# Fitting a nanobody to a hydrophobic patch with acidic edges

How does a binder cover a greasy surface when charged groups sit right beside it? Nonpolar side chains need close-fitting partners, while carboxylates are costly to bury without a hydrogen bond or an opposite charge. A largely helical site on pimeloyl-ACP methyl ester carboxylesterase from Actinomycetota poses this problem. All structures and binding outcomes here are computational estimates, and none has been measured.

Target sequence: MANIVLVGGAWIGAWAWRAVTPELRAAGHQVYPLTLTGFGDRAHLGTPETDLSDHVQDVIAAIEAEELTDVVLVGHSYAGSVVTVVADRIPERLAKVIYVAGVTPEHGKRLFDLIPGVEEIMQAMADAEGDGWRIPFISDETLDLYYGEHGLTGQHLGWLRTHAHGVPIATHREVIKLATPDSSPVPRVFVHCTGDGPAHELPHYGRDWVRAEIATGHWPMATKPVELAALLDRLVVA

Starting nanobody: DVQLQASGGGSVQAGGSLRLSCVASQNIPTFLILGWYRQVPGSQRERVALIFLIIIQYAGSVEGRFTISRDNAKNSIYLQMNNLKPEDSAVYYCRAELTREYWGQGTQVTVSS

The two are predicted to dock like this:
């Protein structure tokens, strides 16, 4: 029995967890799938200034408003950076952090500092189809190259394309600052998606992190929602 | 609109070399994908060599013989083709993609046995 907060990465929102949420609730958990400001079904709230700090506040405010404790905080992809900062700010509220193909940020760096050349490319995408500040979703070939054996075909891919929205580029420009970068009291679990692409090959793991795997691509909530839910249920008690 | 102009094709004997060039009308460092593809009449266009971010990939049939490179100052990408074989005969197309794909008009490579 846990309070589980689910935070999706770029282009998606709470809707991406719709097949996972019922499975976790059936297992007896309280489940809170979130949409970050300017993402997914909150895309209309984004601005050119919407940044990582806004997303950290989105998560903190949700946890506080529900008066949650012993939270299992799940960050997918980009949201790995959000949940890392949340854990630095309110560790007393959290039981653990679970990264699902998550970005593992470095203190003192921007997300754009983690991959050489990516900022210029993302800005060019935003200029072309995002009014200068929204990073649009990508083509099928770019998806295949950047995300490897992602497993998005047919209905899964159509669903993502229909509901994905461009995301504020400023979320990747903020320097990440952690008060205790080397001594967090919050346990960490990293779930590796074995089909993830070469652009996501080098996550930074803490020495004492628990590691798990799921045999699918970058969006397991879409391609293997039942298996992901079962894995998350097991990781709650570990 | 991005314009790509490919050149450098021609006829060579097996074992020979050619260097293809492709000049873009806009800055090439900002593209998600840069590359070369080839097509034999009646077949689908196939990947030959790609650059995406800092990663370079080659088709297995050309690895070790072909080298893709770029010169950002000249807005150009290149394909150095060494030890050419008759099966390398095709029309070669350069490609760039950001939010949409752009193709050059192609340059013919013919390798005689």
């Amino acid at each position: 029995m846990a309070n589980i907060v689910l935070v999706g990465g770029a282009w998606i929102g709470a809707w991406a967890w719709r097949a996972v949420t019922p499975e976790l609730r059936a297992a007896g958990h309280q489940v809170y799938p979130l949409t970050l400001t300017g993402f997914g079904d909150r895309a209309h709230l984004g601005t050119p200034e919407t940044d990582l700090s806004d997303h950290v506040q989105d998560v903190i405010a949700a946890i506080e408003a529900e008066e949650l404790t012993d939270v299992v905080l799940v960050g997918h992809s980009y949201a790995g950076s959000v949940v890392t900062v949340v854990a630095d700010r309110i560790p007393e509220r959290l039981a653990k952090v679970i990264y699902v193909a998550g970005v593992t940020p470095e203190h003192g760096k921007r997300l754009f500092d983690l991959i050489p050349g990516v900022e210029e490319i993302m800005q060019a995408m935003a200029d072309a189809e995002g009014d200068g500040w929204r990073i649009p979703f990508i083509s099928d070939e770019t998806l295949d190259l950047y995300y490897g054996e992602h497993g998005l075909t047919g209905q899964h891919l159509g669903w993502l394309r229909t509901h994905a929205h461009g995301v504020p580029i400023a979320t990747h420009r903020e320097v990440i600052k952690l008060a205790t970068p080397d001594s967090s009291p919050v346990p960490r679990v990293f779930v590796h998606c074995t089909g993830d692409g070469p652009a996501h090959e080098l996550p930074h793991y803490g020495r004492d992190w628990v590691r798990a795997e799921i045999a699918t691509g970058h969006w397991p909530m879409a391609t293997k929602p039942v298996e992901l839910a079962a894995l998350l249920d097991r990781l709650v008690v570990a | 609109d991005v314009q790509l102009q490919a050149s450098g094709g021609g006829s060579v004997q097996a074992g020979g070399s050619l260097r293809l060039s492709c000049v873009a009308s806009q800055n090439i460092p900002t593209f998600l994908i840069l590359g070369w593809y080839r097509q034999v009449p009646g077949s689908q266009r196939e990947r030959v060599a790609l650059i995406f971010l800092i990663i370079i990939q080659y088709a297995g049939s050309v690895e070790g013989r072909f080298t893709i490179s770029r010169d950002n100052a000249k807005n150009s990408i290149y394909l150095q083709m060494n030890n050419l074989k008759p099966e390398d005969s095709a029309v070669y197309y350069c490609r760039a993609e950001l939010t949409r794909e752009y193709w050059g008009q192609g340059t013919q490579v013919t390798v005689s046995s």

The target's Ile121, Met125, Leu145 and Tyr146 form the patch, with Glu120, Glu129 and Glu141 nearby. Each step mutates the nanobody, whose binding loops are CDR1, CDR2 and CDR3, and compares it with the reference, the best design so far.

## CDR2 and CDR1 against the helices

Q: Step 1 puts tyrosine in place of Leu53 and proline in place of Thr99. Leu53 rests against the target's Ile115, Val118 and Tyr146, while Thr99, in CDR3, touches its Met125 and hydrogen-bonds to Glu129. Is the effect on affinity positive, negative, or null?

A: Strongly negative, by prediction. No reliable bound arrangement emerges, and this pair alone cannot show which mutation is responsible.

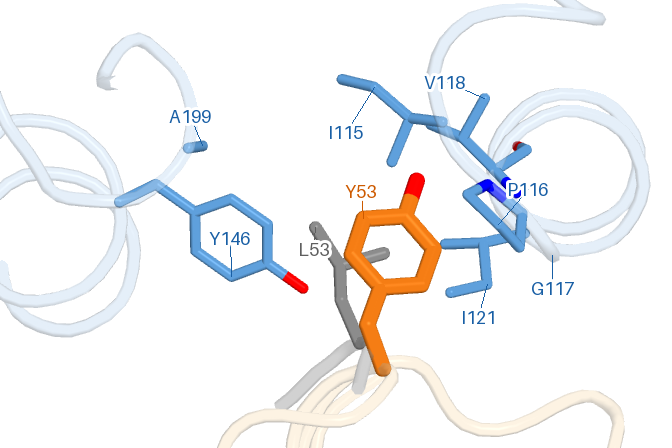
Tyrosine in place of Leu53, laid onto the earlier design's pose near target Ile115, Val118 and Tyr146, with the old side chain gray, the new one orange and target residues blue. Dashes in these pictures mark polar contacts in a single prediction; the description keeps to bonds found in a majority of the models.

Q: Step 2 tries tyrosine in place of Leu53 alone, at the same contact with target Ile115, Val118 and Tyr146. How would you rate it?

A: Negative, most likely, and by a large predicted margin. The binder again cannot be placed with confidence, which suggests that a bulky phenol does not fit where leucine does.

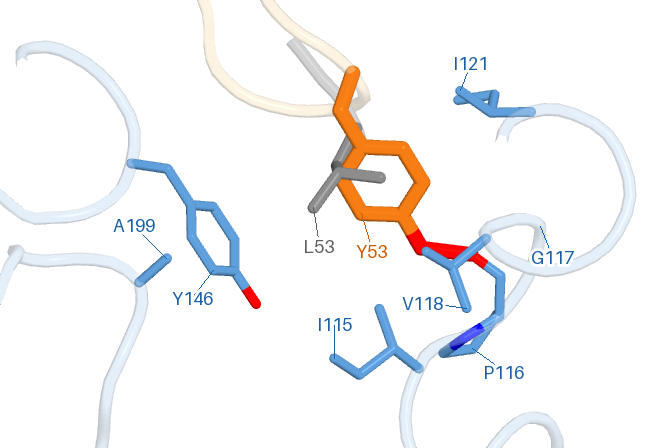
Tyrosine in place of Leu53, near target Ile115, Val118 and Tyr146.

Q: Step 3 puts isoleucine in place of Thr30 and leucine in place of Phe31, both in CDR1. Thr30 sits against target Ala124, and Phe31 grazes Ile121. Keep, cut, or indifferent?

A: Cut; predicted binding worsens sharply. There is no dependable model of the contacts, though a larger side chain might crowd target Ala124.

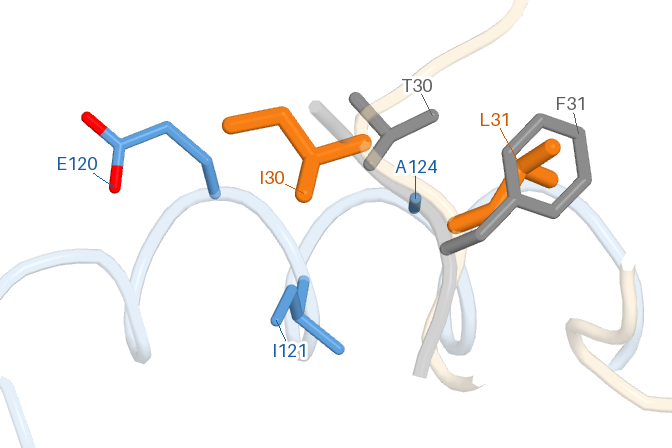
Isoleucine in place of Thr30 and leucine in place of Phe31, near target Glu120, Ile121 and Ala124.

Q: Step 4 puts arginine in place of Pro29, a CDR1 residue that brushes target Ile121. Is the effect positive, negative, or null?

A: About null, as computed, so the reference stays. Arg29 forms a salt bridge with target Glu120, but binder Leu32 loses its contacts with target Met125 and Tyr146. Gain and loss may cancel.

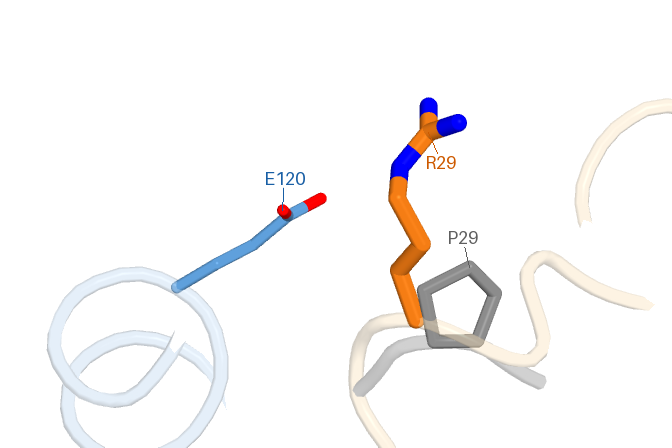
Arginine in place of Pro29, with target Glu120.

## CDR3 and the outlying contacts

Q: Step 5 puts aspartate in place of both Glu97 and Leu98 in CDR3. Glu97 hydrogen-bonds to target Ser139 and Thr142, close to Glu141, and Leu98 covers target Ala124 and Met125. How would you rate the pair?

A: Very negative in the prediction, with no trustworthy placement. Shortening one side chain may break hydrogen bonds, and charging the other may spoil a nonpolar contact, but the effects are not separated.

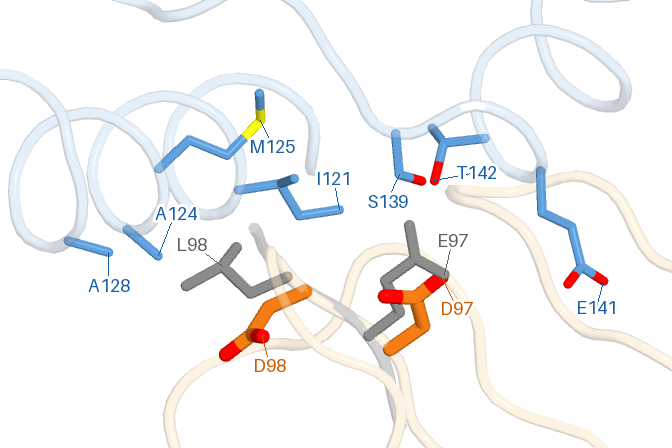
Aspartate in place of Glu97 and Leu98, near target Ala124, Met125, Ser139, Glu141 and Thr142.

Q: Step 6 puts lysine in place of Ile55, in CDR2, which leans on Pro198 in a target loop. What is your call?

A: Keep; predicted binding improves, and this becomes the reference. Lys55 only skims target Pro198 and Ala199, so contacts do not explain the gain. Positive charge may suit this generally acidic site.

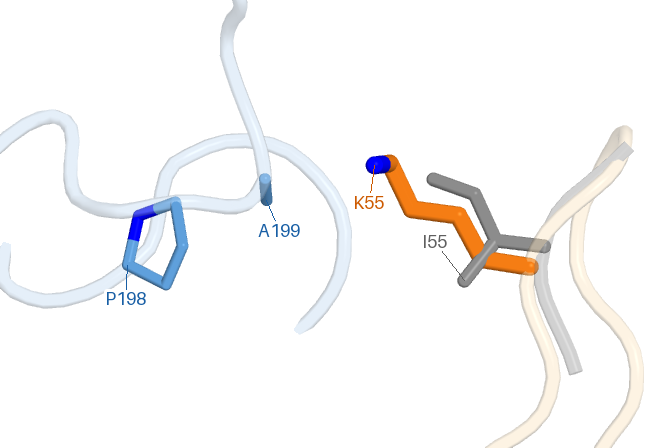
Lysine in place of Ile55, near target Pro198 and Ala199.

Q: Step 7 puts tyrosine in place of Arg95 and glutamate in place of Thr99, both in CDR3. Arg95 makes a salt bridge with target Glu141, and Thr99 meets target Met125 and Glu129. Positive, negative, or null?

A: Strongly negative, as modelled, and the bound position is uncertain. The pair removes a favorable charge pairing and brings an acid toward target Glu129; either could hurt.

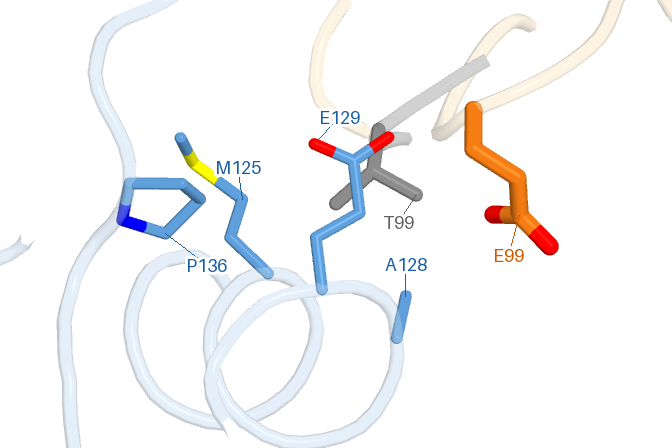
Glutamate in place of Thr99, near target Met125, Ala128 and Glu129.

Q: Step 8 puts phenylalanine in place of Leu98, which lies against target Ala124 and Met125. How would you rate it?

A: Negative, most likely, with a large predicted drop and no convincing complex. Phenylalanine is still hydrophobic, so size and shape probably matter against this helix too.

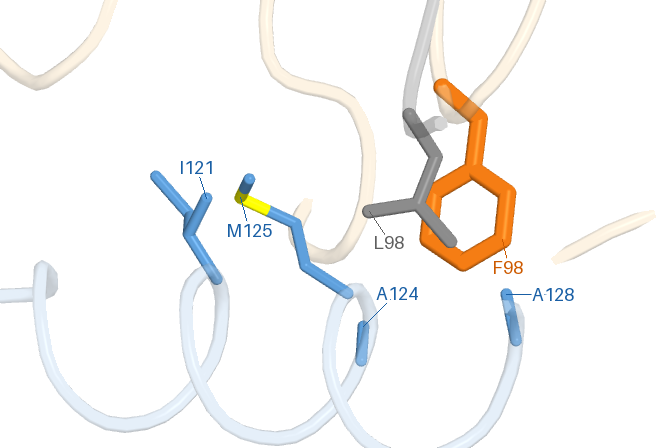
Phenylalanine in place of Leu98, near target Ile121, Ala124, Met125 and Ala128.

Q: Step 9 puts asparagine in place of Pro29 and arginine in place of Lys55. Pro29 lightly touches target Glu120 and Ile121, as Lys55 does Pro198 and Ala199. Keep, cut, or indifferent?

A: Keep; computed binding improves, and both mutations enter the reference. Asn29 still makes only glancing contact, while Arg55 settles against target Pro198 and Ala199. Its broad guanidinium group may help, but neither mutation can take sole credit.

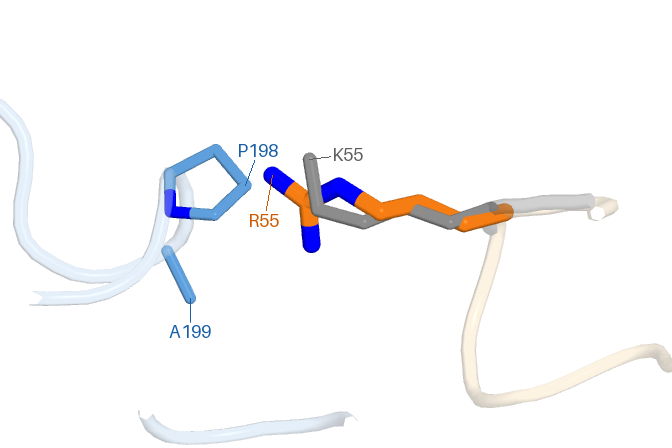
Arginine in place of Lys55, near target Pro198 and Ala199.

## Around target Leu145 and Ile121

Q: Step 10 puts asparagine in place of Leu50, a CDR2 residue nestled against target Leu145. Is the effect positive, negative, or null?

A: Negative, by prediction. Asn50 scarcely reaches target Glu141 and Leu145, and binder Arg47 loses its salt bridge to Glu141. A polar amide is probably a poor substitute in a leucine-to-leucine contact.

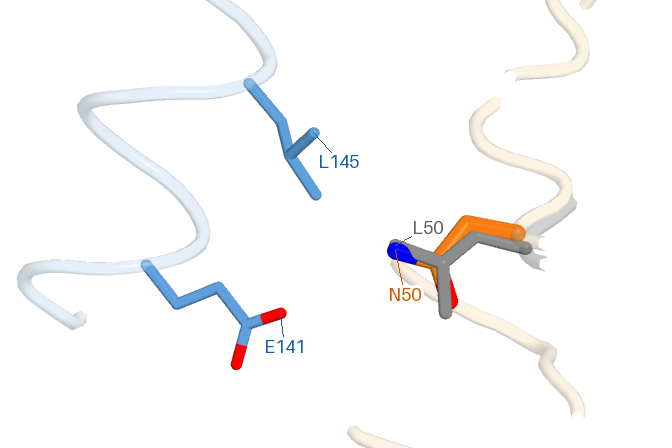
Asparagine in place of Leu50, near target Glu141 and Leu145.

Q: Step 11 tries leucine in place of Phe31 alone, where the ring just grazes target Ile121. How would you rate it?

A: Null, most likely; predicted binding is about level, and Phe31 stays. Leucine makes the same faint contact. This casts suspicion on isoleucine at position 30 in step 3, although the reference has since changed.

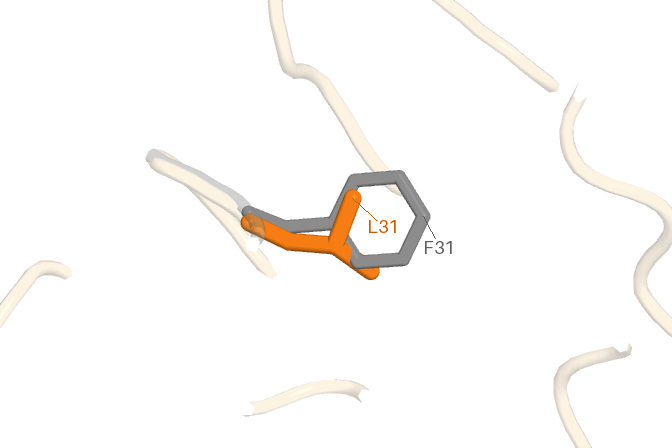
Leucine in place of Phe31, with no target residue close enough to draw.

Q: Step 12 puts tyrosine in place of Leu50, the partner of target Leu145. What is your call?

A: Cut; modelled binding worsens. Tyr50 still meets Leu145, but binder Leu32 loses its packing and backbone hydrogen bond with target Tyr146, and binder Ile33 parts from target Glu141. The larger ring may displace its neighbors.

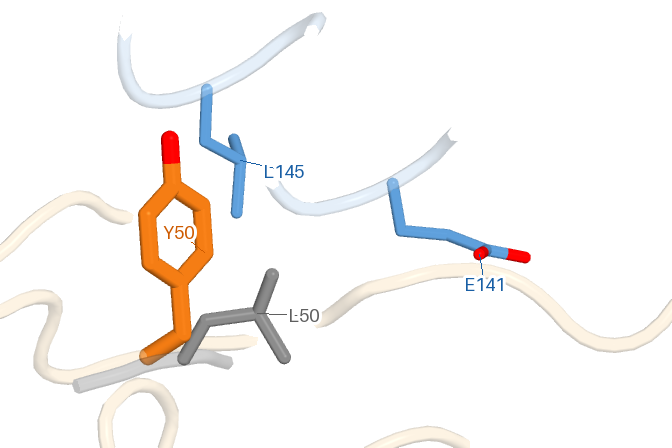
Tyrosine in place of Leu50, near target Glu141 and Leu145.

## The target loop at Pro198

Q: Step 13 puts serine in place of Arg55, which lies along target Pro198 and Ala199. Positive, negative, or null?

A: Negative, as computed. Ser55 has no lasting contact with the target. Binder Phe52 picks up target Thr142 as binder Ile33 loses it, and binder Leu32 lets go of target Tyr146. Serine probably lacks the reach, the charge, or both.

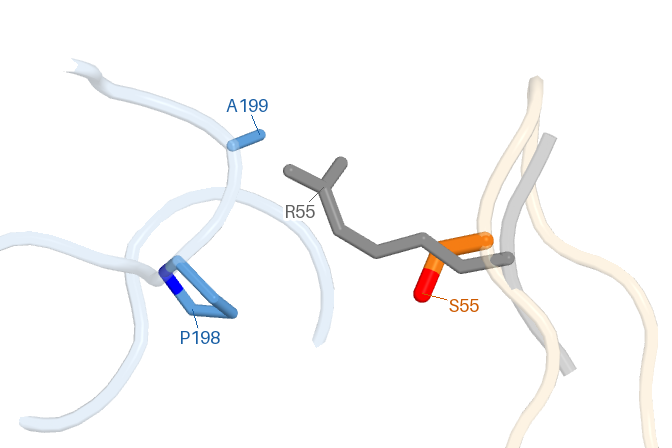
Serine in place of Arg55, near target Pro198 and Ala199.

Q: Step 14 puts valine in place of Asn29 and leucine in place of Arg55. Asn29 brushes target Glu120 and Ile121, and Arg55 rests on Pro198 and Ala199. How would you rate the pair?

A: Negative, with a large predicted loss. Val29 grazes only target Ile121, and Leu55 meets only Ala199. Binder Phe52 gains target Thr142, but binder Leu32 loses target Met125 and Tyr146. Polar residues may suit these positions better, though the blame cannot be divided.

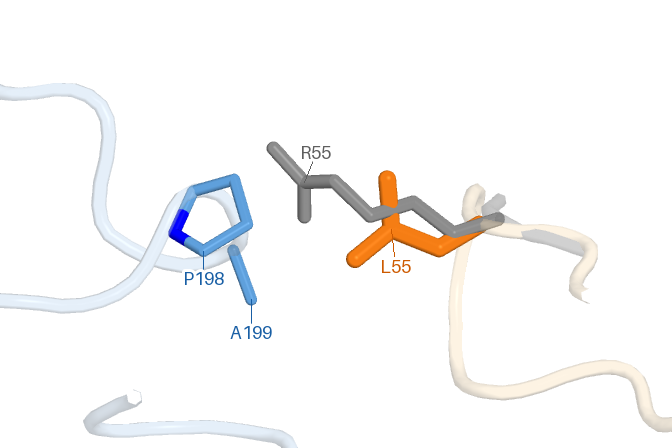
Leucine in place of Arg55, near target Pro198 and Ala199.

## Around target Glu141

Q: Step 15 puts arginine in place of Glu97, which hydrogen-bonds to target Ser139 and Thr142 beside Glu141. Keep, cut, or indifferent?

A: Keep; predicted binding improves, giving a new reference. Arg97 retains the bond to Ser139 and forms a salt bridge with Glu141. Turning repulsion into attraction apparently outweighs the contacts lost by binder Ile33, Tyr37 and Thr99 with target Thr142, Glu141 and Met125, respectively.

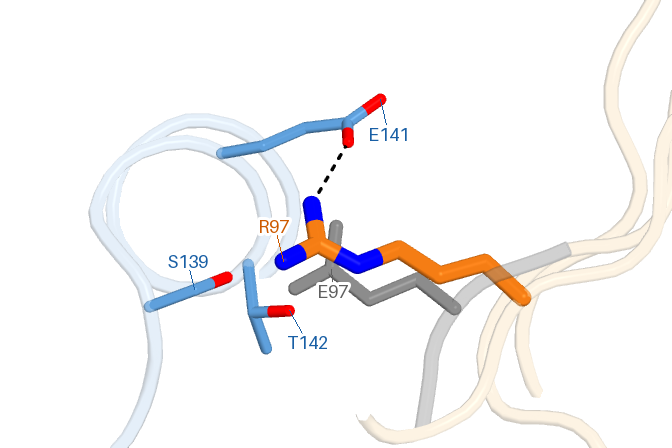
Arginine in place of Glu97, near target Ser139, Glu141 and Thr142.

Q: Step 16 puts serine in place of Ile33 and glutamate in place of Arg97. Ile33, in CDR1, presses on target Glu141 and Leu145, while Arg97 engages Ser139 and Glu141. Is the effect positive, negative, or null?

A: Strongly negative, by prediction. Ser33 holds no stable contact, and Glu97 bonds to target Ser139 and Thr142 but again faces Glu141. Binder Tyr37, Arg55 and Thr99 regain contacts, yet lost packing and renewed repulsion together probably cost more.

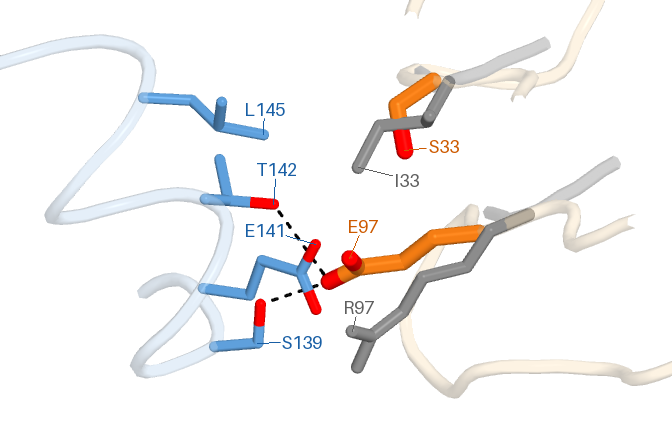
Serine in place of Ile33 and glutamate in place of Arg97, near target Ser139, Glu141, Thr142 and Leu145.

## The whole interface

The best design is the reference from step 15, predicted to bind far better than the start. It carries asparagine in place of Pro29, arginine in place of Ile55 and arginine in place of Glu97.

Final sequence: DVQLQASGGGSVQAGGSLRLSCVASQNINTFLILGWYRQVPGSQRERVALIFLIRIQYAGSVEGRFTISRDNAKNSIYLQMNNLKPEDSAVYYCRARLTREYWGQGTQVTVSS

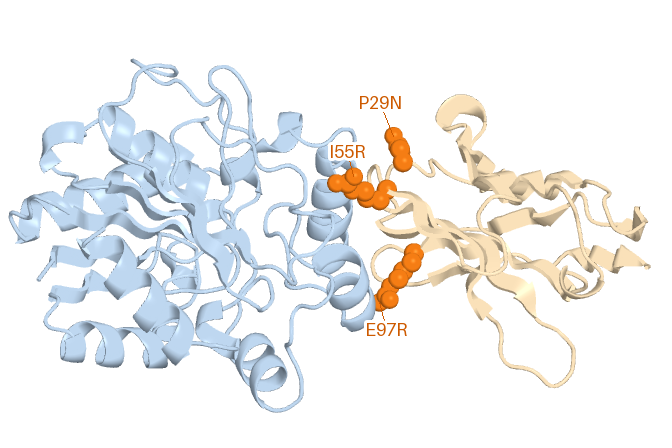
The final complex, with the target pale blue, the binder pale orange and the side chains that differ from the start as orange spheres.

The predictions favor a snug hydrophobic center, with binder Leu32, Ile33, Leu50, Phe52, Leu53 and Leu98 covering the target's Val118, Ile121, Met125, Leu145 and Tyr146. Around it they favor binder arginines at 95 and 97, paired with target Glu141, and a long, positively charged side chain at 55, beside target Pro198. Small polar residues complete the final model: binder Asn29 hydrogen-bonds to target Glu120, while binder Thr30 and Thr99 meet target Ala124 and Glu129.

They disfavor aromatic replacements for the binder's leucines at 50, 53 and 98, polar groups at its nonpolar contacts, and an acidic side chain facing target Glu141.